The target is a probable nicotinate-nucleotide adenylyltransferase from Bacillota.

Target sequence: MSPIGIYGGSFDPIHLGHLLLAESAREELSLDQVIFVPALQSPFKGHPPLVTGEEREEMIKLAVEDNKFLTVSGVELKRRPPSYTIDTLQYFNRVSPEQELYLLMGQDSLDDLMDWYKFEEIFLLAKIAVGARPGFPQTLPKALEKYKNLSRESRGIIFFTNPNIDISSSQIRERIRNRNSVRYWLPSRVLSYIEEKKLYL

Starting antibody Fv (heavy chain H:, light chain L:, each numbered sequentially): VH: EVQLQQSGPDLVKPGASVKISCKTSGYTLDSYRMHWVKQSHGKSLEWIGGIGVSTGKTSYNQKFKDKATMTVDKSSSTGYMELRSLTSEDSAVYYCTRSEFDPKTAEPIEYWGQGTLVTVSS VL: DIQMTQTTSSLSASLGDRVTITCSASQGINYFLNWYQQKPDGTVKLLIYYAFILASGVPSRFSGSGSGTDYSLTISNLEPEDIATYYCQQYYTDSRTFGGGTKLEIK

Predicted complex (target, then binder):
Amino acid sequence: MSPIGIYGGSFDPIHLGHLLLAESAREELSLDQVIFVPALQSPFKGHPPLVTGEEREEMIKLAVEDNKFLTVSGVELKRRPPSYTIDTLQYFNRVSPEQELYLLMGQDSLDDLMDWYKFEEIFLLAKIAVGARPGFPQTLPKALEKYKNLSRESRGIIFFTNPNIDISSSQIRERIRNRNSVRYWLPSRVLSYIEEKKLYL
Amino acid sequence: EVQLQQSGPDLVKPGASVKISCKTSGYTLDSYRMHWVKQSHGKSLEWIGGIGVSTGKTSYNQKFKDKATMTVDKSSSTGYMELRSLTSEDSAVYYCTRSEFDPKTAEPIEYWGQGTLVTVSS
Amino acid sequence: DIQMTQTTSSLSASLGDRVTITCSASQGINYFLNWYQQKPDGTVKLLIYYAFILASGVPSRFSGSGSGTDYSLTISNLEPEDIATYYCQQYYTDSRTFGGGTKLEIK
């Protein structure tokens, strides 16, 4: 079966850390495609104005336009709240039933995975692929140990190596608010879009 | 451009069998499913079943599980559906469809064949 | 199998009208519903997938809505080329059952 990666997140905005994780997974795991899936954001965030899901989706399109292996799906943005990762995996399973699904994440997401809505069912639909930072221990929460290996209950968990990049969307948003440069923190076309639309100010 | 070309019309006798072909032209992927759909004259579309071209995994509508058999020949990019023990109730147009996922847009794409008329003589 | 019901089998409307076609499932299908258009010549085209996402190349006057068991297709400004039969189809399971169809005619 042709493997595809699903990479969920807020992407508020997308940055080089996200892109490097996706490209590292694609290459090391020989994925045919990695699909970015921007999440619908909570209106309770304390930083107005709220950047729309459509704007975040557009920034991802700009970030990946030169890479044929990376695409974006707005499926979570079109679904009525609440929108959970399990619903997204079911969607891809139903529209692309002949492809093996890899759910891509960083270590921080893995550490919280047992708290996700119906997390046990996630393991039935996708293999979990975790980006391991060079020089840091790969850790698996104790609650997830029974899901590590392929079984009737789990498609398994695998680690891949990605560059250790200390960039976050929060850092980028704060730098923009303070009128500091974010050049080289994200692709130039994304920066141009942010400036044109006056986002995160 | 992907196109589905179905075999031509068949006139068959009751009790016989017929095998309908569906050939894909254009590029070939092994990550799609082929589905078959029945439409009797003036009636609704009725799903018969689907087959994964890479896995060979089939699913059938319960109504058709003893009537239809789906197969795929990857080397010729052709799917087949055989209908057996034909009766007048089997007279219909039969469509093949191809369901796949477009990697550039991350969206589903469906292709439909032109349909094959099967007439079971009385 | 999941049964799909389109209670309206035929519908007449005027050009420019807003038209709504409904579809009900025998159980919740979690947005796994497609809408198809079949022209009088037999040609079938996907209009809407995942209940509300417009397929590529489909005019924006088409839209989908609904949740759970109840779904709708809306045409906001009826045009002559919209004369067709419209089918819903669920794909919540491997069984991909169709509704009975709704034939749309222009007055």
């Amino acid at each position: 079966m042709s493997p595809i990666g699903i990479y969920g997140g807020s992407f508020d905005p997308i940055h080089l850390g996200h892109l490097l994780l996706a490209e590292s997974a694609r290459e090391e795991l020989s994925l045919d495609q990695v699909i970015f899936v921007p999440a619908l954001q909570s209106p309770f965030k304390g930083h107005p104005p709220l950047v729309t899901g459509e704007e975040r989706e557009e920034m991802i399109k700009l970030a990946v336009e030169d890479n044929k292996f990376l695409t974006v799906s707005g499926v979570e943005l079109k679904r009525r709240p609440p929108s959970y990762t399990i619903d997204t995996l079911q969607y891809f399973n139903r529209v692309s039933p002949e492809q093996e699904l890899y759910l891509l994440m960083g270590q921080d997401s893995l550490d919280d995975l047992m708290d996700w809505y119906k997390f046990e069912e996630i393991f039935l639909l996708a293999k979990i692929a975790v980006g391991a930072r060079p020089g840091f221990p790969q850790t698996l929460p104790k609650a997830l140990e029974k899901y590590k290996n392929l079984s009737r209950e789990s498609r398994g968990i695998i680690f891949f190596t990605n560059p250790n990049i200390d960039i976050s969307s929060s850092q980028i948003r704060e730098r923009i608010r303070n009128r500091n440069s974010v050049r080289y923190w994200l692709p130039s076309r994304v920066l141009s879009y942010i400036e044109e639309k006056k986002l995160y100010l | 451009e992907v196109q589905l070309q179905q075999s031509g019309p068949d006139l068959v006798k009751p009790g016989a069998s017929v095998k309908i072909s569906c050939k894909t032209s254009g590029y070939t992927l092994d990550s799609y499913r082929m589905h078959w759909v029945k439409q009797s004259h003036g009636k609704s579309l009725e799903w018969i079943g689907g087959i994964g071209v890479s896995t060979g995994k089939t699913s059938y509508n319960q109504k058709f599980k003893d009537k239809a058999t789906m197969t795929v020949d990857k080397s010729s990019s052709t799917g087949y559906m055989e209908l057996r023990s034909l009766t007048s109730e089997d007279s219909a147009v039969y469509y093949c469809t191809r369901s796949e996922f477009d990697p550039k847009t991350a969206e589903p794409i469906e292709y439909w064949g032109q349909g094959t008329l099967v007439t079971v003589s009385s | 199998d999941i049964q799909m019901t389109q209670t309206t089998s035929s519908l007449s409307a005027s050009l420019g009208d807003r038209v709504t076609i409904t579809c009900s499932a025998s159980q919740g299908i979690n947005y796994f519903l497609n809408w198809y258009q079949q022209k009088p010549d037999g040609t079938v085209k996907l209009l809407i997938y995942y209940a509300f996402i417009l397929a590529s190349g489909v005019p924006s006057r088409f839209s989908g809505s609904g949740s759970g068991t109840d779904y709708s297709l809306t045409i906001s400004n009826l045009e002559p080329e919209d004369i067709a039969t419209y089918y819903c189809q669920q794909y919540y399971t491997d069984s991909r059952t169709f509704g009975g169809g709704t034939k749309l005619e222009i007055k």

Every structure and binding outcome here is a computer prediction, not a measurement.

Round 1 is H:Thr105Ile in CDR-H3, where the threonine only grazes target Val72 (unprefixed residues are always the target's). Should this swap be adopted, the target is predicted to be held about equally tightly. The isoleucine brushes Thr71 instead and H:Pro103 reaches Ile4, but position 105 seems too peripheral to reward extra hydrophobicity. The starting design remains the reference.

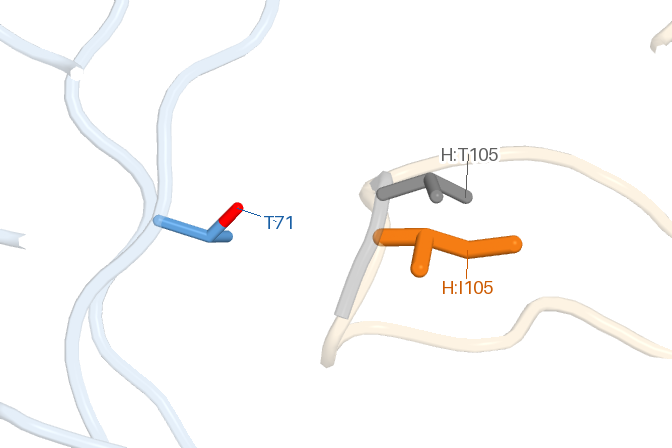
H:Thr105Ile beside target Thr71, with the old side chain gray, the new one orange and the target blue. Dashes in these pictures mark polar contacts in a single prediction; the text counts only contacts that most of the models share.

Round 2 is H:Tyr32Arg + H:Lys104Asp. The CDR-H1 tyrosine skims Glu98, and the CDR-H3 lysine skims Thr71. This variant loses predicted affinity. The arginine only brushes Ser2, Ser96 and Gln99. Backbone hydrogen bonds appear from H:Asp104 to Thr71 and H:Pro103 to Gln33, but packing against Ile35, Gln33 and Arg79 is reduced, which may outweigh them.

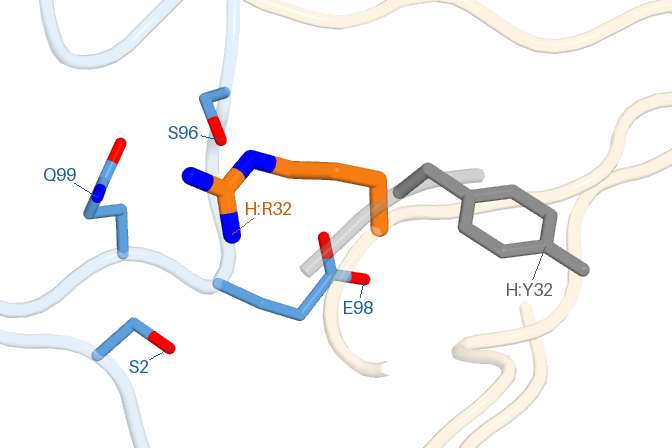
H:Tyr32Arg with target Ser2, Ser96, Glu98 and Gln99.

Round 3 evaluates L:Tyr31Arg + L:Tyr50Gly. In CDR-L1, L:Tyr31 leans on Arg79; in CDR-L2, L:Tyr50 lies against Val75, Arg79 and Tyr91 and hydrogen-bonds to Arg79. This binder is predicted to bind far more weakly than the reference. It cannot be placed reliably, so its contacts are unknown. Removing a ring and bringing positive charge near Arg79 could both hurt.

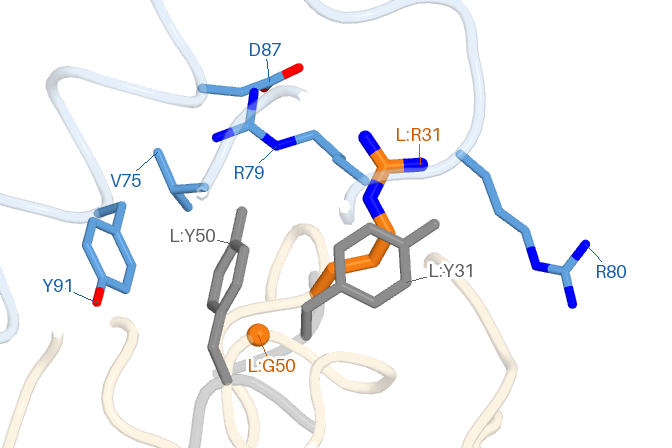
L:Tyr31Arg + L:Tyr50Gly with target Val75, Arg79 and Tyr91.

Round 4 is H:Val53Arg + H:Lys104Thr. The CDR-H2 valine has no consistent partner, while the lysine grazes Thr71. If I had to sum up the prediction in a word, it'd be neutral. The arginine just reaches Glu98, the threonine makes a backbone hydrogen bond to Thr71, and H:Ser31 meets Gln99. These contacts are probably too marginal to matter.

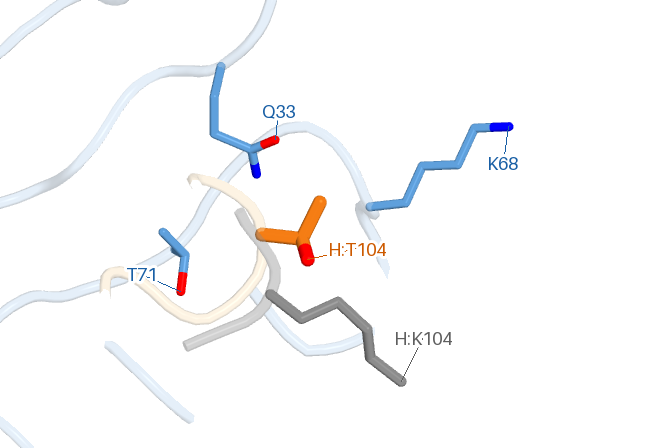
H:Lys104Thr with target Gln33, Lys68 and Thr71.

Round 5 is L:Phe52Trp + L:Thr93Tyr. The CDR-L2 phenylalanine rests on Lys78 and Arg79, and the CDR-L3 threonine has a backbone hydrogen bond to Arg94. Should both be adopted, the expected grip is about the same. The tryptophan covers Val75 and Lys78, while the tyrosine loses the Arg94 bond. New hydrogen bonds from L:Asn30 to Asp87 and L:Tyr31 to the Arg80 backbone may compensate.

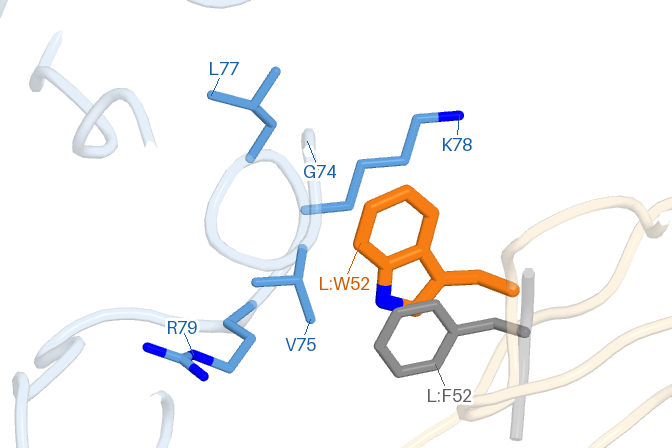
L:Phe52Trp with target Val75, Lys78 and Arg79.

Round 6 is H:Gly52Tyr + H:Lys104Gln, replacing a CDR-H2 glycine that skims Glu98 and the lysine near Thr71. The variant loses modelled affinity. The new ring lies against Pro97 and Glu98, and the glutamine makes the backbone bond to Thr71. However, H:Arg33 loses its packing and salt bridge with Glu98, suggesting that the tyrosine crowds out a more useful partner.

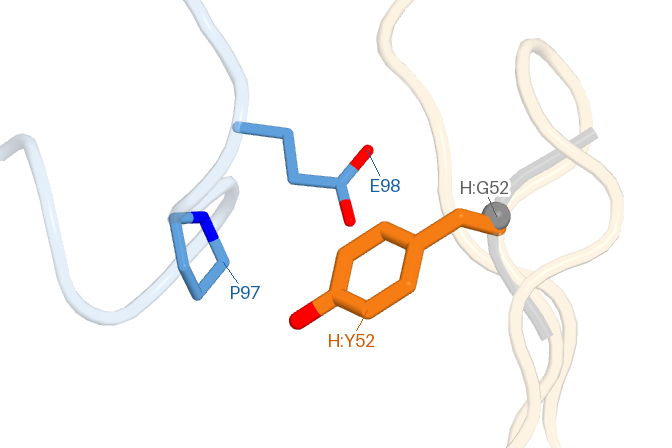
H:Gly52Tyr with target Pro97 and Glu98.

Round 7 evaluates H:Asp30His in CDR-H1, where the aspartate makes no lasting contact. This binder is predicted to bind more strongly and becomes the reference. The histidine rests against Gln99 and hydrogen-bonds to it. That is the likely gain, perhaps helped by removing negative charge near Glu98. Elsewhere, H:Pro103 trades packing for a backbone bond to Gln33, H:Phe101 leaves Ile35 and L:Tyr31 leaves Arg79.

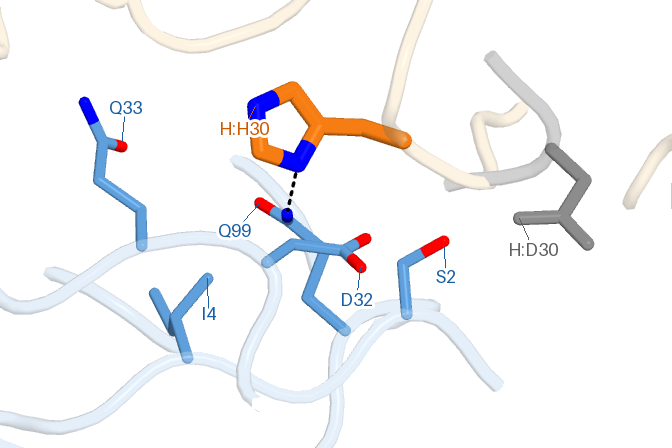
H:Asp30His, with the old binder laid onto the new pose, near target Asp32, Gln33 and Gln99.

Round 8 is H:Phe101Leu + L:Tyr50Lys. The CDR-H3 phenylalanine sits against Phe92, Val95 and Ser96, and the tyrosine against Val75, Arg79 and Tyr91. In a word, the prediction is worse, and by a lot. Leucine loses Ser96, lysine keeps only Tyr91, and L:Phe52 leaves Lys78. I suspect the lost ring and the positive charge beside Arg79, though neither swap is isolated.

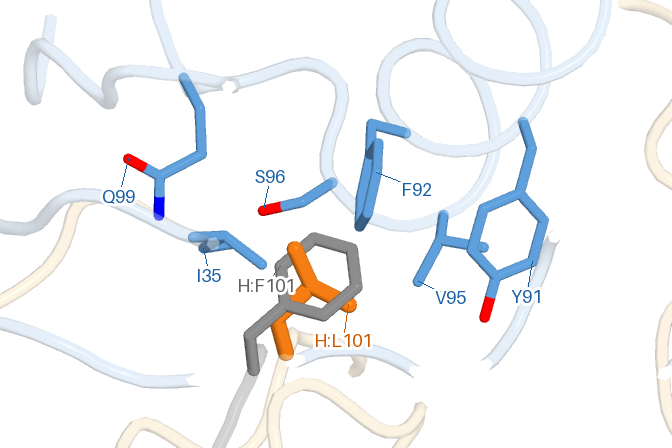
H:Phe101Leu with target Ile35, Phe92, Val95 and Ser96.

Round 9 is H:Pro103Leu + L:Tyr92Glu, in CDR-H3 and CDR-L3. The old residues make backbone hydrogen bonds to Gln33 and Arg94 respectively. Should the pair be adopted, the target is predicted to be held more tightly, so both join H:Asp30His in the reference. Both bonds survive, leucine adds packing against Gln33, and H:Phe101 and L:Tyr31 regain Ile35 and Arg79. Some contacts go, including the hydrogen bonds from H:Thr55 to Glu98 and L:Thr93 to Arg94. Better packing or glutamate's charge near Arg94 could explain the gain.

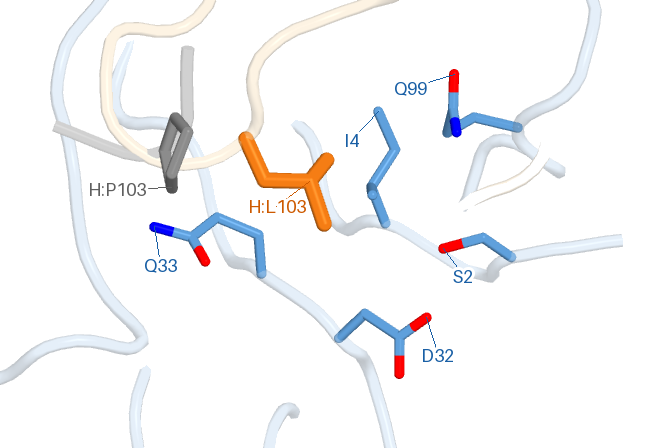
H:Pro103Leu with target Ile4, Gln33 and Gln99.

Round 10 is L:Tyr50Asp alone, replacing the ring that spans Val75, Arg79 and Tyr91. This variant loses a great deal of predicted affinity. Aspartate forms a salt bridge with Arg79 and still touches Tyr91, but the packing against Val75 and Arg79 is gone. A complementary charge apparently cannot replace that buried surface.

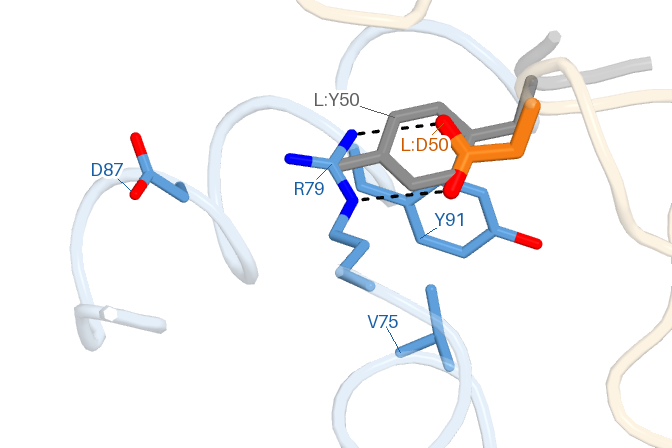
L:Tyr50Asp with target Val75, Arg79, Asp87 and Tyr91.

Round 11 evaluates H:Ser31Lys + L:Tyr50Leu. The CDR-H1 serine touches Glu98, and the tyrosine has its usual partners. Computed binding is far weaker than the reference's. Lysine moves to Gln99, while leucine keeps Arg79 and Tyr91 but loses Val75 and the hydrogen bond. Hydrophobicity alone seems insufficient at L:50, although the lysine and shifted CDR-H3 contacts may contribute.

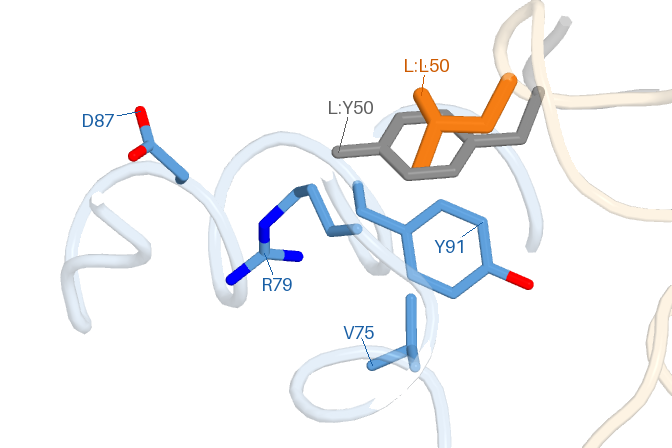
L:Tyr50Leu with target Val75, Arg79, Asp87 and Tyr91.

Round 12 is L:Tyr50His, a smaller ring in place of the one hydrogen-bonded to Arg79. My one-word summary of the prediction is worse. Histidine holds on to Tyr91 only, probably because it is too short to reach across to Val75 and Arg79.

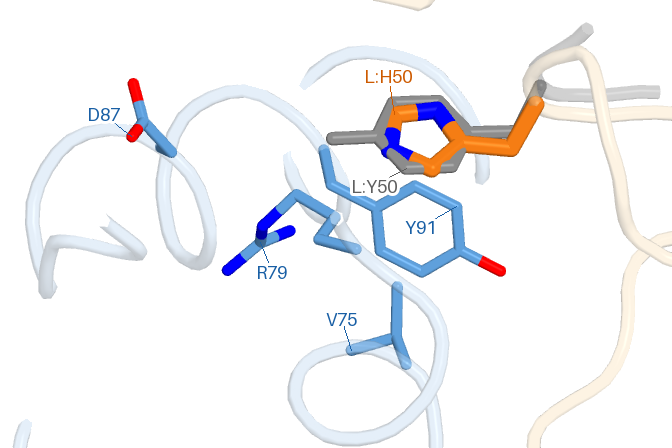
L:Tyr50His with target Val75, Arg79, Asp87 and Tyr91.

Round 13 is L:Asp94Thr in CDR-L3, where the aspartate forms a salt bridge with target Arg94. Should it be adopted, the target is expected to be held about as tightly. Threonine finds no regular partner, so the bridge seems to contribute little, perhaps because pairing the charges barely repays taking them out of water. The reference keeps its aspartate.

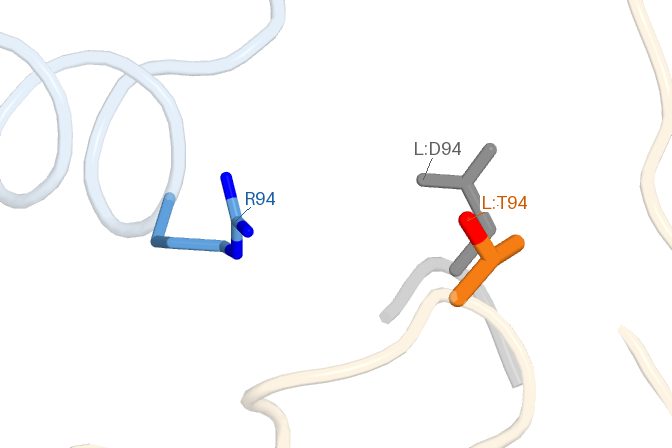
L:Asp94Thr with target Arg94.

Round 14 is L:Tyr50Trp, enlarging the ring against Val75, Arg79 and Tyr91. The variant loses predicted affinity. Tryptophan touches the same residues but lacks the hydrogen bond to Arg79, while L:Tyr31 leaves Arg79 and L:Phe52 leaves Lys78. The hydroxyl likely matters, and the extra bulk may disturb the neighbours.

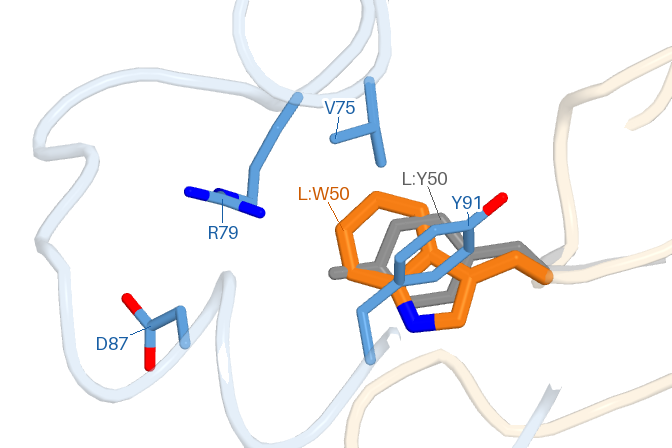
L:Tyr50Trp with target Val75, Arg79, Asp87 and Tyr91.

Round 15 evaluates H:Phe101Tyr + L:Phe32Met. H:Phe101 contacts Ile35, Phe92, Val95 and Ser96, while L:Phe32 in CDR-L1 lies over Gln90, Tyr91 and Arg94. This binder is modelled to bind far more weakly than the reference. Methionine keeps the same partners, but the tyrosine and H:Ala106 lose Ile35, H:Pro108 loses Val95, and H:Leu103 loses its Gln33 bond. A hydroxyl in this greasy patch may unsettle CDR-H3, though losing the light-chain ring could also be costly.

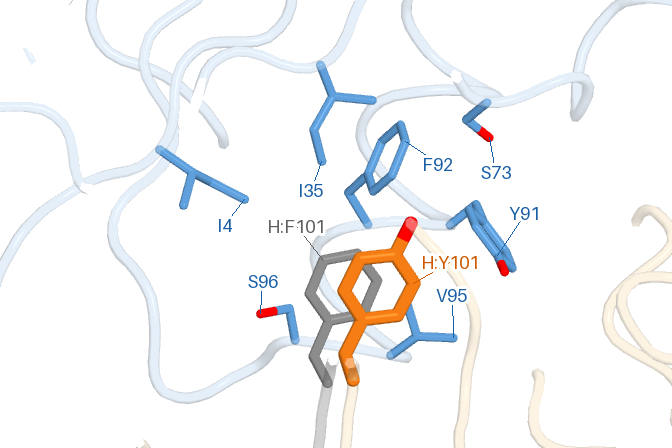
H:Phe101Tyr with target Ile35, Phe92, Val95 and Ser96.

Round 16 is H:Pro108Tyr in CDR-H3, where proline rests on Val95. Summed up in a word, the computed effect is neutral. Tyrosine keeps that contact, and the loop picks up Ile4 and Ser73 while giving up the Gln33 bond and some Ile35 packing. It looks like an even trade, and the proline stays.

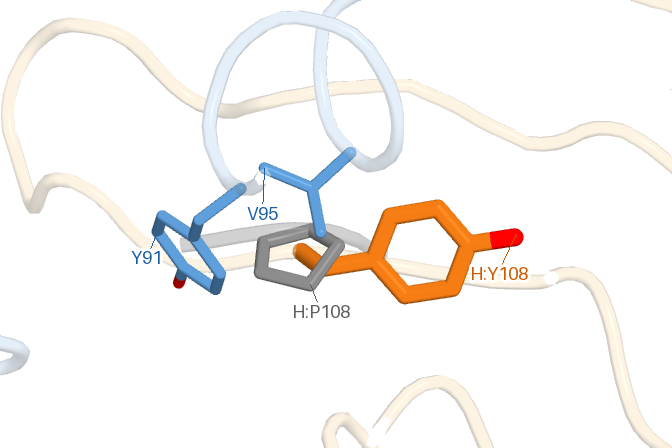
H:Pro108Tyr with target Tyr91 and Val95.

Round 17 is L:Phe32Asn, replacing the ring over Gln90, Tyr91 and Arg94. Should it be adopted, the target is predicted to be held more weakly. Asparagine retains only Arg94, although L:Tyr91 gains Val95. A small polar side chain probably cannot cover this helix face as a ring does.

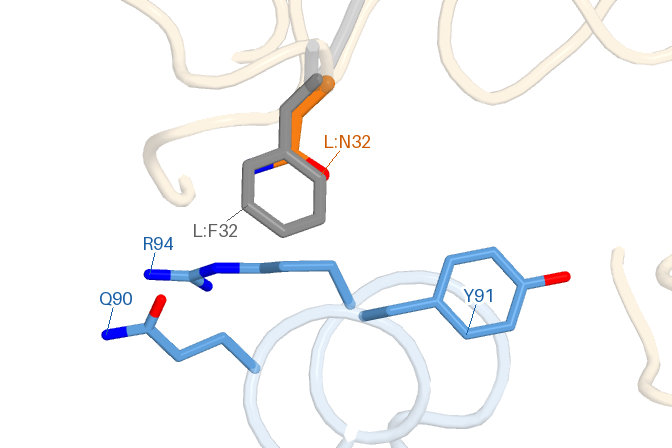
L:Phe32Asn with target Gln90, Tyr91 and Arg94.

The best design overall carries H:Asp30His + H:Pro103Leu + L:Tyr92Glu. It is predicted to bind far better than the start, with a confidently modelled interface.

Final sequence: VH: EVQLQQSGPDLVKPGASVKISCKTSGYTLHSYRMHWVKQSHGKSLEWIGGIGVSTGKTSYNQKFKDKATMTVDKSSSTGYMELRSLTSEDSAVYYCTRSEFDLKTAEPIEYWGQGTLVTVSS VL: DIQMTQTTSSLSASLGDRVTITCSASQGINYFLNWYQQKPDGTVKLLIYYAFILASGVPSRFSGSGSGTDYSLTISNLEPEDIATYYCQQYETDSRTFGGGTKLEIK

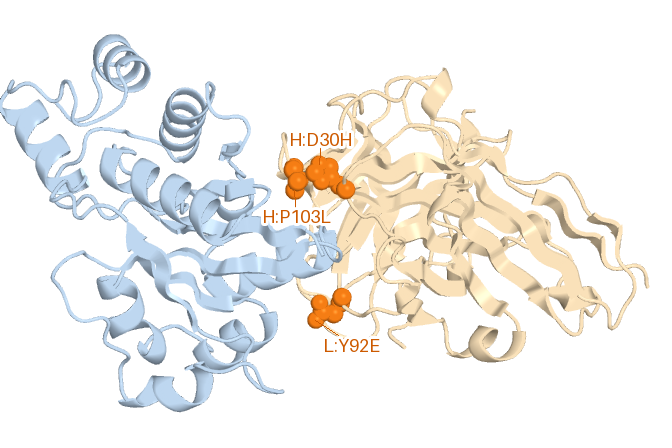
The final complex, with the target pale blue, the binder pale orange and the changed side chains as orange spheres.

So what does this target want? The predictions favor aromatic coverage of the helical surface around Val75, Arg79 and Tyr91. Tyrosine at L:50 is the clearest preference, apparently because it combines reach with a hydrogen bond to Arg79. Every variant replacing it fares worse, those with other rings less severely. Phenylalanine is preferred at L:32, and it is the safest choice at H:101 against Ile35, Phe92 and Val95, although that position is only changed in pairs.

The predicted gains come at the edges. Histidine at H:30 helps on its own, though its Gln99 contact is not among the final model's main ones, and leucine at H:103 with glutamate at L:92 helps as a pair. H:105, H:108 and L:94 tolerate the swaps tried. The predictions argue against bulk at H:52 that may separate H:Arg33 from Glu98, and against giving up a well-seated ring for a small polar side chain, even one that makes a salt bridge.